Mutations at the interface of a minibinder and a DUF4298 protein

The target was a DUF4298 domain-containing protein from Sphingobacterium. Its site was largely helical, with a run of hydrophobic side chains bordered by polar and acidic ones.

Target sequence: MKERIDNIIKMEDHLNKLQELVTEVEKMREKWAGAQIDFQELISYYNSSVWRDDVEAYDQGTIPSDVRCGVLSEDAIYNLIVEQHSLAIQLIKTAANILDN

Starting sequence of the 83-residue helical binder: NLTKEERKNILNVILKETGKLANKLVAFLKVAESKEKIKQGFQVVLKFSDLAKKAKTPEEVRKLAEEASALMDKIVAEDKASQ

Computed backbone of the complex, before any changes:
Amino acid sequence: MKERIDNIIKMEDHLNKLQELVTEVEKMREKWAGAQIDFQELISYYNSSVWRDDVEAYDQGTIPSDVRCGVLSEDAIYNLIVEQHSLAIQLIKTAANILDN
Amino acid sequence: NLTKEERKNILNVILKETGKLANKLVAFLKVAESKEKIKQGFQVVLKFSDLAKKAKTPEEVRKLAEEASALMDKIVAEDKASQ
């Protein structure tokens, strides 16, 4: 009886924590999916001549100093694209593992 | 050895070809019945990703993608035939 009750408590704890985890993952998945239009706009900008022109303007000191220009750094957009791609691949691996059982 | 512009061009091709393969995988998963063929479908995309990371030209990525796409088509056909 004690062993049964201890196991029930353990399984209930697993259930509650996993329900919370699945809920949080879905919230973040929905938020991330909704951001993809903005992500595509950022990629388009990075691949355009406009980005290079803006980098030139920054290097010439013509952009007001109170404007944040992290997006004009050589690697910021590139690194974000790589990070998102890598995370998408990890999610495919995780999905494959989940579905394998 | 690769310039920033060359890496950017390769990355853009990787993004495009990965998306095409992932869409094929999703379409397959909607109709797939064999667990073994499902596993093989995932592995096609994952193996392409691993190989494409090492590519030195956009053309190498496209060739790898063609091979992966053909393998996916074969897996889909084999699953359908076993139904």
């Amino acid at each position: 009886m004690k062993e049964r009750i201890d196991n029930i408590i353990k399984m209930e704890d697993h259930l509650n924590k996993l329900q919370e985890l699945v809920t949080e993952v879905e919230k973040m998945r929905e938020k991330w999916a909704g951001a993809q239009i903005d992500f595509q706009e950022l990629i388009s900008y990075y691949n355009s001549s406009v980005w290079r022109d803006d980098v030139e303007a920054y290097d010439q000191g013509t952009i007001p100093s109170d404007v944040r220009c992290g997006v004009l750094s050589e690697d910021a957009i590139y690194n974000l694209i790589v990070e998102q791609h890598s995370l998408a691949i990890q999610l495919i691996k995780t999905a494959a593992n989940i579905l394998d059982n | 050895n690769l310039t920033k512009e060359e890496r950017k061009n390769i990355l853009n091709v990787i993004l495009k070809e990965t998306g095409k393969l992932a869409n094929k995988l999703v379409a397959f998963l909607k109709v797939a019945e064999s667990k073994e063929k499902i596993k093989q479908g995932f592995q096609v995309v994952l193996k392409f990703s691993d190989l494409a990371k090492k590519a030195k030209t956009p053309e190498e990525v496209r060739k790898l993608a063609e091979e992966a796409s053909a393998l996916m088509d074969k897996i889909v056909a084999e699953d359908k035939a076993s139904q």

All structures and outcomes were computed, and none was checked by experiment. Each trial mutated the parent, meaning the best design up to that point. Mutated residues always belong to the binder, and their contact partners to the target.

Trial 1 put aspartate in place of Leu11, histidine in place of both Lys35 and Lys39, and methionine in place of Phe42, and was inferior by the score. In the parent, Leu11 on the first helix lay against target Tyr78, Ile81 and Val82. On the second helix, Phe42 covered Ile92, Ala96 and Leu99, and Lys39 formed a salt bridge with Asp100. The variant could not be placed reliably, but burying a carboxylate among hydrophobic residues was a likely cost.

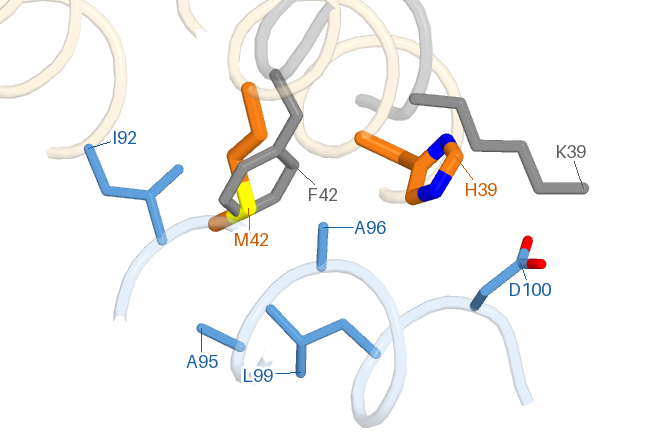
Methionine in place of Phe42 and histidine in place of Lys39 near target Ile92, Leu99 and Asp100, with old side chains gray, new ones orange and target residues blue. Dashes in these pictures mark polar contacts in a single prediction; the description keeps to bonds found in a majority of the models.

Trial 2 combined alanine in place of Arg7, isoleucine in place of Leu15, tyrosine in place of Thr18 and asparagine in place of Leu46. It was computed to be unfavorable, and its pose was uncertain. Leu15 and Thr18 had both met target His85, while Leu46 rested on Ile92 and Lys93, where a polar amide probably substituted poorly for leucine.

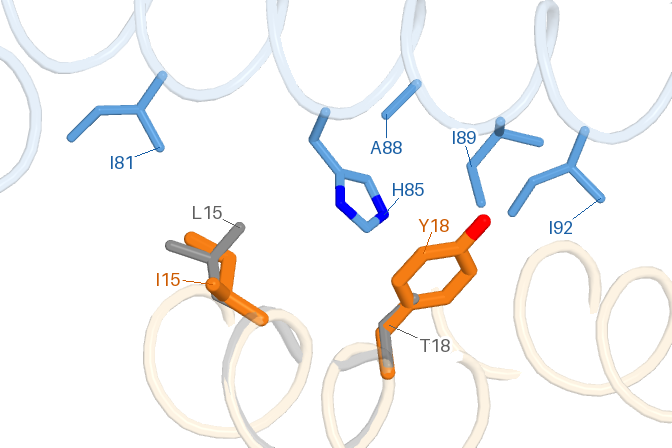
Tyrosine in place of Thr18 and isoleucine in place of Leu15, overlaid on the parent near target Ile81 and His85.

In trial 3, serine in place of Lys4, valine in place of Phe42 and leucine in place of Ser49 were inferior by the score. No dependable complex emerged. Serine could not keep the salt bridge from Lys4 to target Asp75, and valine presumably covered less of the patch beneath Phe42.

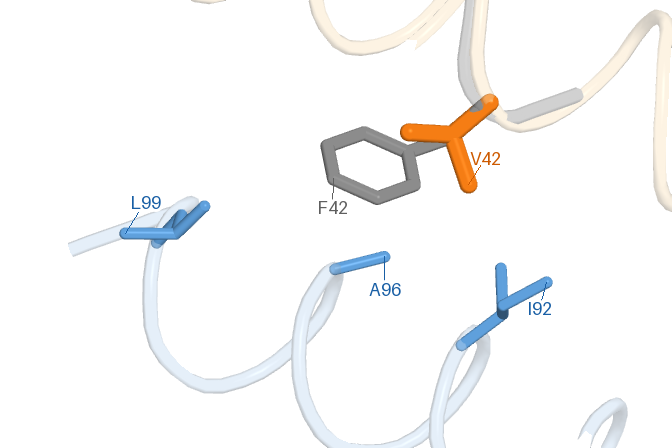
Valine in place of Phe42, overlaid on the parent near target Ile92, Ala96 and Leu99.

Trial 4 introduced tyrosine in place of Asn12, lysine in place of Ile38 and alanine in place of Ser49. It was superior by the score and became the parent. Tyr12 kept the hydrogen bond to target Asn47 and added packing against it, while binder Lys8 moved its hydrogen bond from the Tyr46 backbone to Asn47. Ala49 met Ile89 as serine had, and position 38 stayed off the interface. The added ring and the nonpolar methyl group may both have helped.

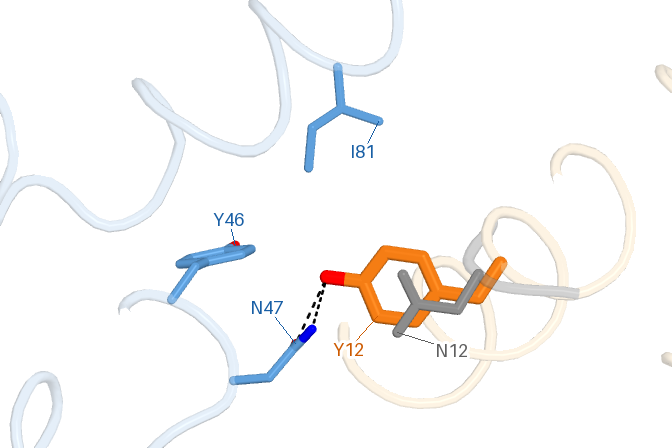
Tyrosine in place of Asn12, with target Tyr46, Asn47 and Ile81.

Trial 5, with methionine in place of Leu11, histidine in place of Leu15 and phenylalanine in place of Lys39, was computed to be strongly unfavorable. It altered both leucines touching target Ile81 and removed the charge paired with Asp100. Without a reliable pose, the new contacts remained unknown.

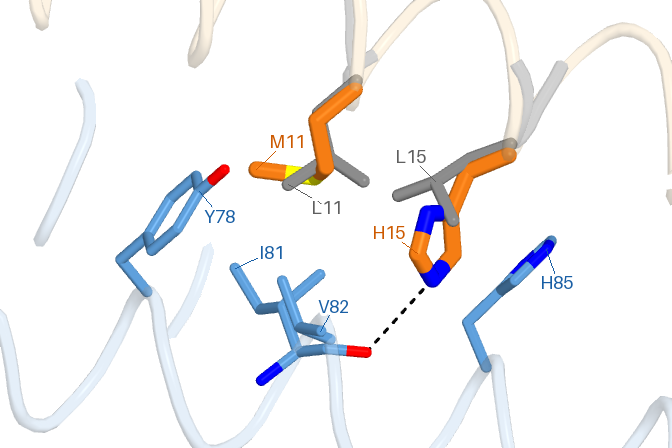
Methionine in place of Leu11 and histidine in place of Leu15, with target Tyr78, Ile81 and His85.

Trial 6 used alanine in place of Lys8, lysine in place of Leu15 and tyrosine in place of Lys35. The variant was far inferior by the score and had no well-defined placement. Lys8 had donated a hydrogen bond to target Asn47, and Lys35 one to the Asp100 backbone. Both bonds were at risk, and a charge at position 15 probably suited Ile81 poorly.

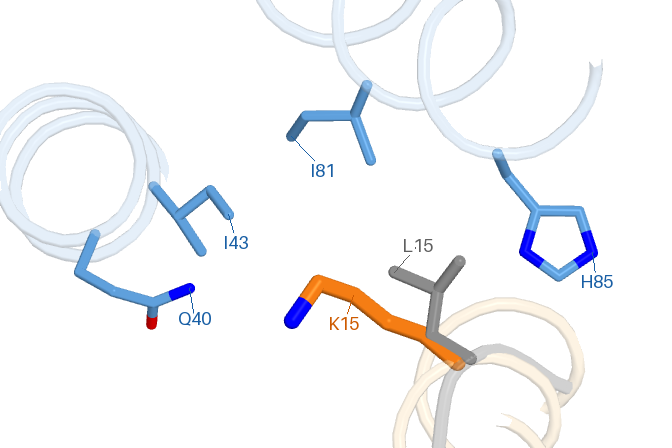
Lysine in place of Leu15, with target Ile43, Ile81 and His85.

In trial 7, phenylalanine in place of Arg7, isoleucine in place of Leu11 and lysine in place of Tyr12 were computed to be highly unfavorable. Arg7 had only grazed target Tyr78. The model was too uncertain to interpret, although the ring against Asn47 was gone and isoleucine's branching may have fitted the Leu11 patch less well.

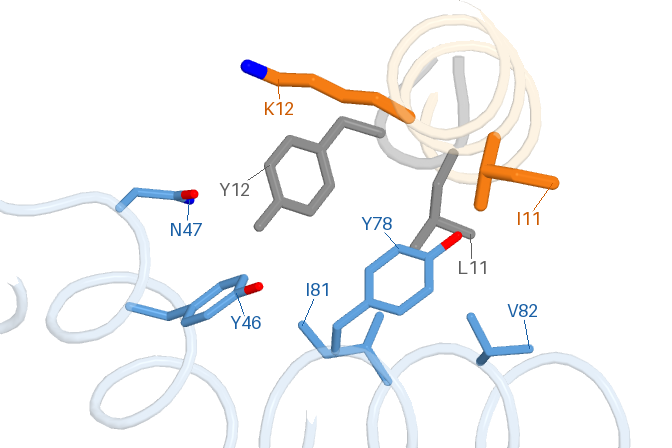
Isoleucine in place of Leu11 and lysine in place of Tyr12, with target Asn47, Tyr78 and Ile81.

Trial 8 put tyrosine in place of Lys35, threonine in place of Phe42 and glutamine in place of Ala49, and was far inferior by the score. Its geometry was unresolved. Phe42 and Ala49 had faced hydrophobic target residues, including Ile92 and Ile89 respectively, which would offer little to polar replacements.

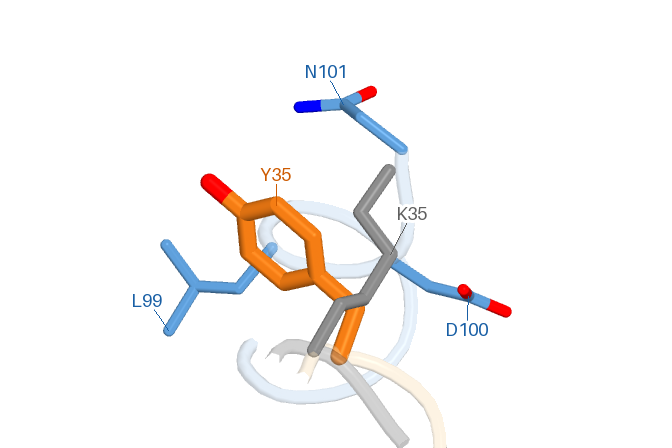
Tyrosine in place of Lys35, with target Leu99, Asp100 and Asn101.

Trial 9 tested arginine in place of Lys8, leucine in place of Lys35 and isoleucine in place of Leu46. It was computed to be strongly unfavorable and gave no trustworthy pose. Leucine could not reproduce the hydrogen bond from Lys35 to target Asp100, and even the two conservative mutations may have disturbed packing at Tyr46 and Ile92.

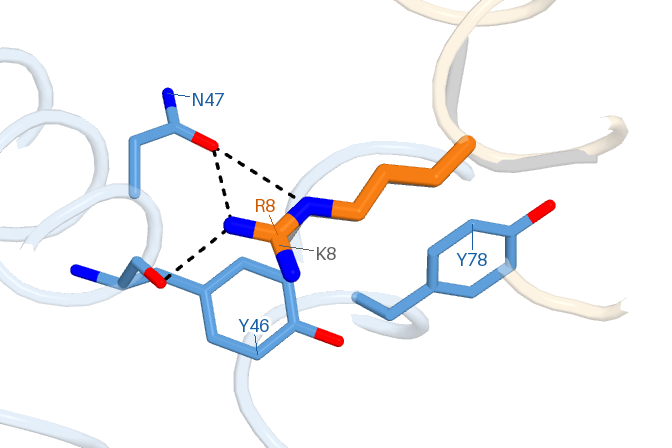
Arginine in place of Lys8, with target Tyr46, Asn47 and Tyr78.

In trial 10, glutamate in place of Lys16, lysine in place of Glu33 and arginine in place of Lys35 were computed to be favorable, and all were carried forward. Whereas Lys35 had bonded to the backbone of target Asp100, Arg35 formed a salt bridge with its carboxylate and a hydrogen bond to the Asn101 backbone. This plausibly outweighed the loss of binder Lys8's bond to Asn47 and of binder Leu15's contact with Ile81. Positions 16 and 33 made no lasting contact but could have contributed indirectly.

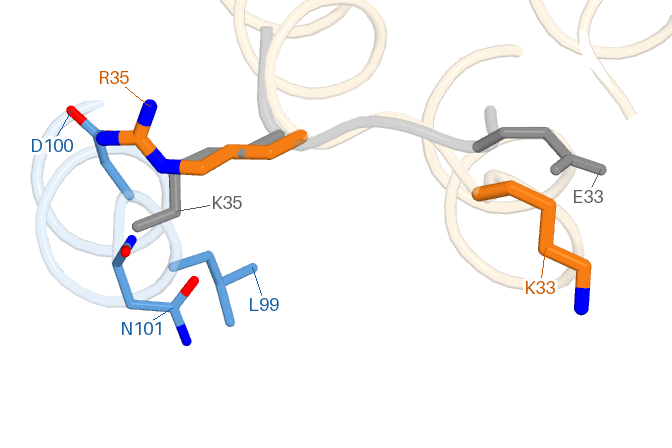
Arginine in place of Lys35 and lysine in place of Glu33, with target Asp100 and Asn101.

Trial 11 combined serine in place of Lys8, methionine in place of Leu15 and alanine in place of Gly41. Superior by the score, it became the parent. Met15 reached both Ile81 and His85 of the target, where leucine had retained only His85, perhaps because an unbranched chain adapts more easily. Ser8 largely withdrew from Tyr46 and Tyr78, and binder Lys4 settled against Tyr46 and Trp51, bonding to the Tyr46 backbone. The salt bridges from binder Lys4 and Lys39 were lost. Ala41 had no steady partner but may have stabilized its helix.

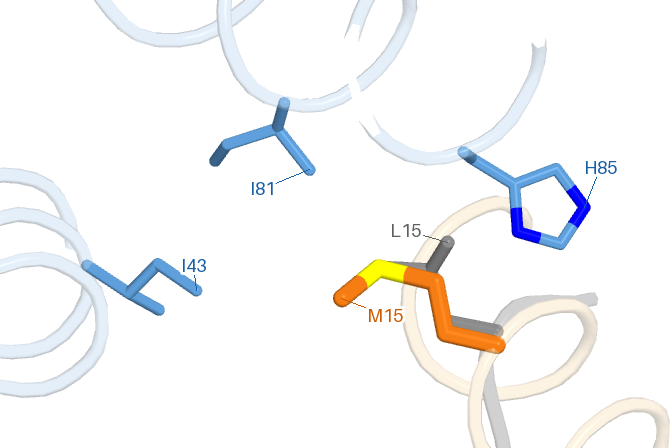
Methionine in place of Leu15, with target Ile43, Ile81 and His85.

Trial 12, with histidine in place of Tyr12, lysine in place of Met15 and isoleucine in place of Leu46, was far inferior by the score. Tyr12 by then lay against target Ile43 as well as Asn47. The variant could not be positioned with confidence, but a smaller ring there and a charge beside Ile81 were plausible liabilities.

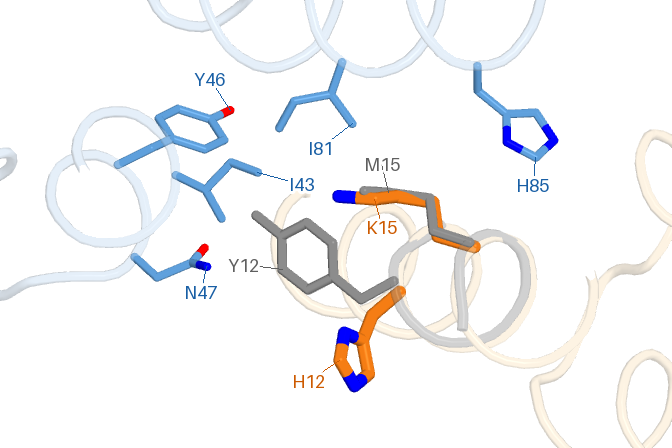
Lysine in place of Met15 and histidine in place of Tyr12, with target Asn47, Ile81 and His85.

Trial 13 introduced leucine in place of Ile10, threonine in place of Ile14, glutamate in place of Lys53 and alanine in place of Val76. The set was computed to be favorable and was retained. Thr14 only brushed target His85, against which isoleucine had packed, and the other positions lay outside the interface. The contacts did not explain the gain.

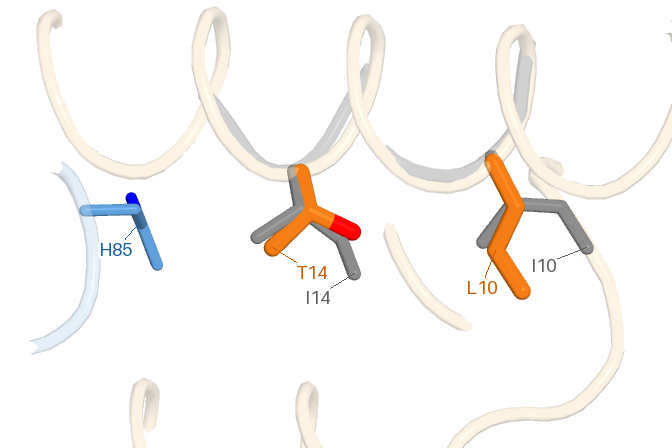
Threonine in place of Ile14 and leucine in place of Ile10, with target His85.

In trial 14, serine in place of Tyr12, histidine in place of Arg35 and asparagine in place of Lys39 were greatly inferior by the score. Ser12 lost both Ile43 and Asn47 of the target. His35 made a hydrogen bond to Asp100 instead of a salt bridge, and Asn39 scarcely reached that residue. Two separate parts of the interface thus appeared to suffer together.

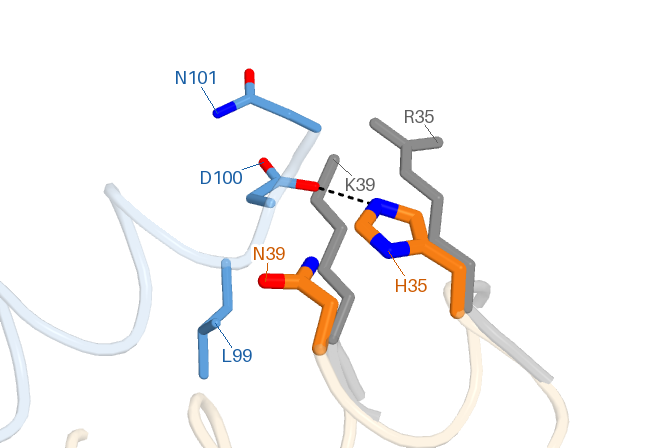
Histidine in place of Arg35 and asparagine in place of Lys39, with target Asp100 and Asn101.

Trial 15 put proline in place of Thr18, valine in place of Leu46 and isoleucine in place of Ala49, and was computed to be highly unfavorable. No reliable arrangement was found. Proline, lacking a backbone amide hydrogen, may have distorted the helix facing target His85. Valine would offer less reach toward Ile92, and isoleucine might crowd Ile89.

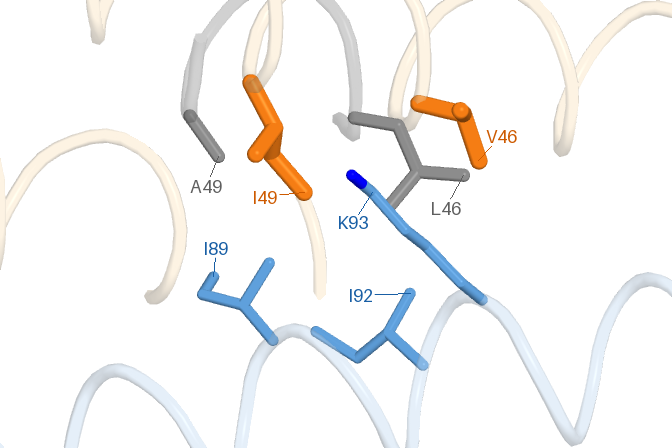
Valine in place of Leu46 and isoleucine in place of Ala49, with target Ile89, Ile92 and Lys93.

Trial 16 used serine in place of Lys4, asparagine in place of Tyr12 and isoleucine in place of Phe42. By the score it was far inferior. Ser4 bonded to target Glu74 but gave up Tyr46 and Trp51, and binder Arg7 lost a hydrogen bond to Tyr46. Asn12 kept only the bond to Asn47. Ile42 touched Ala96 alone, whereas phenylalanine had also covered Ile92, Ala95 and Leu99. Hydrogen bonds apparently did not compensate for the lost packing.

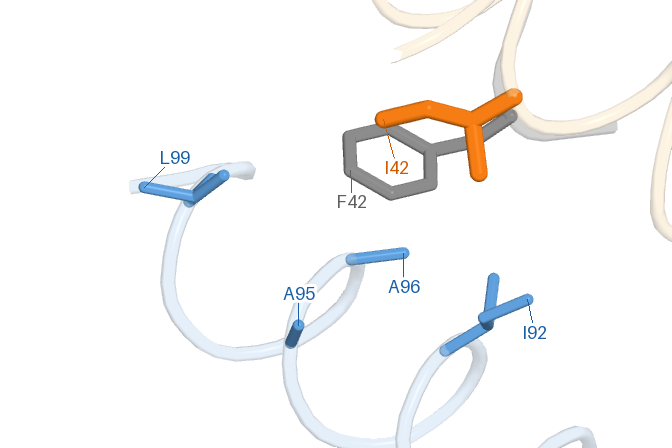
Isoleucine in place of Phe42, with target Ile92, Ala95, Ala96 and Leu99.

Trial 17, with isoleucine in place of Met15, phenylalanine in place of Arg35 and glutamine in place of Lys39, was computed to be strongly unfavorable. Ile15 kept target His85 but lost Ile81. Phe35 and Gln39 both lay against Asp100 without forming a salt bridge, suggesting that this acid was better served by a positive charge than by contact alone.

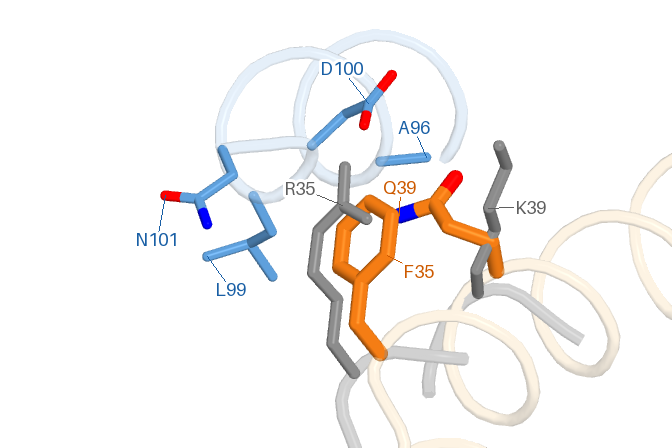
Phenylalanine in place of Arg35 and glutamine in place of Lys39, with target Asp100 and Asn101.

In trial 18, valine in place of Lys4 and tyrosine in place of both Ser8 and Met15 were far inferior by the score. Tyr15 preserved methionine's partners, and Tyr8 leaned on target Tyr46. However, Val4 lost Tyr46 and Trp51, and binder Arg7 lost its hydrogen bonds to Tyr46 and the Glu74 backbone. The damage may therefore have centered on this network.

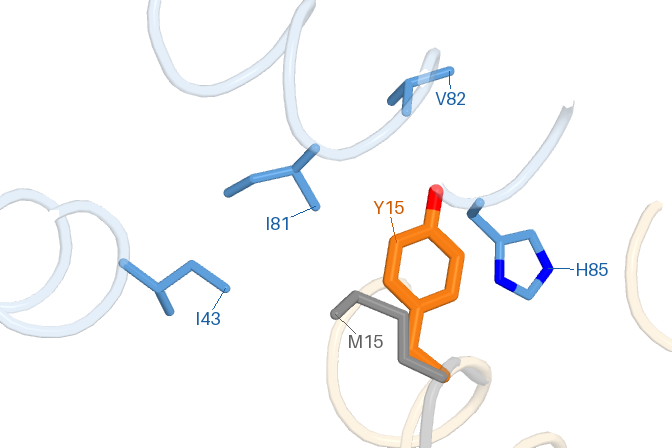
Tyrosine in place of Met15, with target Ile43, Ile81, Val82 and His85.

Trial 19 combined threonine in place of Lys4, alanine in place of Arg7, histidine in place of Phe42 and isoleucine in place of Leu46. It was computed to be highly unfavorable. The short residues at positions 4 and 7 gave up the bonds to target Tyr46, Glu74 and Asp75. His42 retained only Ala96 and Ile46 only Lys93, so both lost Ile92. A new salt bridge from binder Asp50 to target Lys93 was evidently insufficient to offset this.

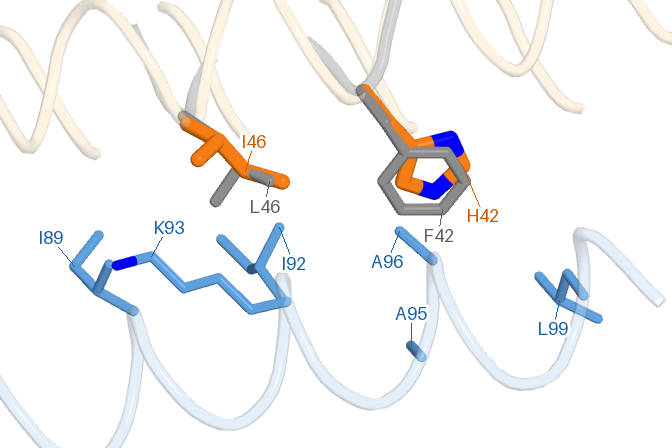
Histidine in place of Phe42 and isoleucine in place of Leu46, with target Ile92, Lys93 and Ala96.

The best design came from trial 13 and carried the mutations of trials 4, 10, 11 and 13. It was far superior to the start by the score, and its interface was predicted with confidence.

Final sequence: NLTKEERSNLLYVTMEETGKLANKLVAFLKVAKSREKKKQAFQVVLKFADLAEKAKTPEEVRKLAEEASALMDKIAAEDKASQ

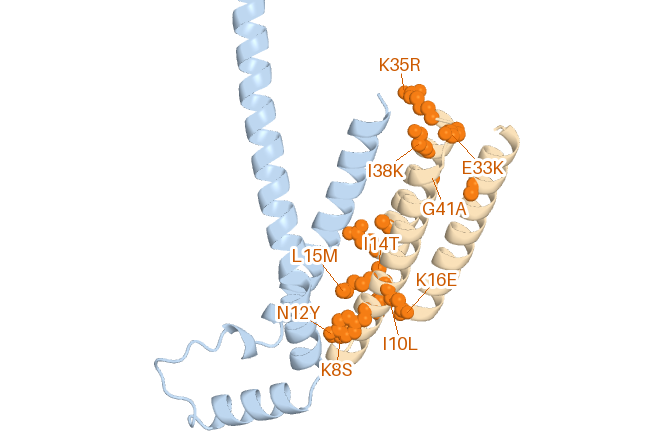
The final complex, with the target pale blue, the binder pale orange and side chains that differ from the start as orange spheres.

Because mutations always came in groups, the preferences of single positions remained inferences. On the binder's first helix, the predictions favored long basic residues at positions 4 and 7, facing target Tyr46, Trp51, Glu74 and Asp75, with a small serine nearby at 8. They also favored leucine at 11 against Tyr78, Ile81 and Val82, tyrosine at 12 against Ile43 and Asn47, and flexible methionine at 15 across Ile81 and His85, with threonine at 18 alongside. On the second helix, they favored arginine at 35 and lysine at 39 beside target Asp100, phenylalanine at 42 and leucine at 46 around Ile92, and a small residue at 49 against Ile89. They argued against charge at 11 or 15, smaller or polar residues at 42, beta-branched replacements for the interface leucines, loss of positive charge near target Asp100, and proline within the first helix.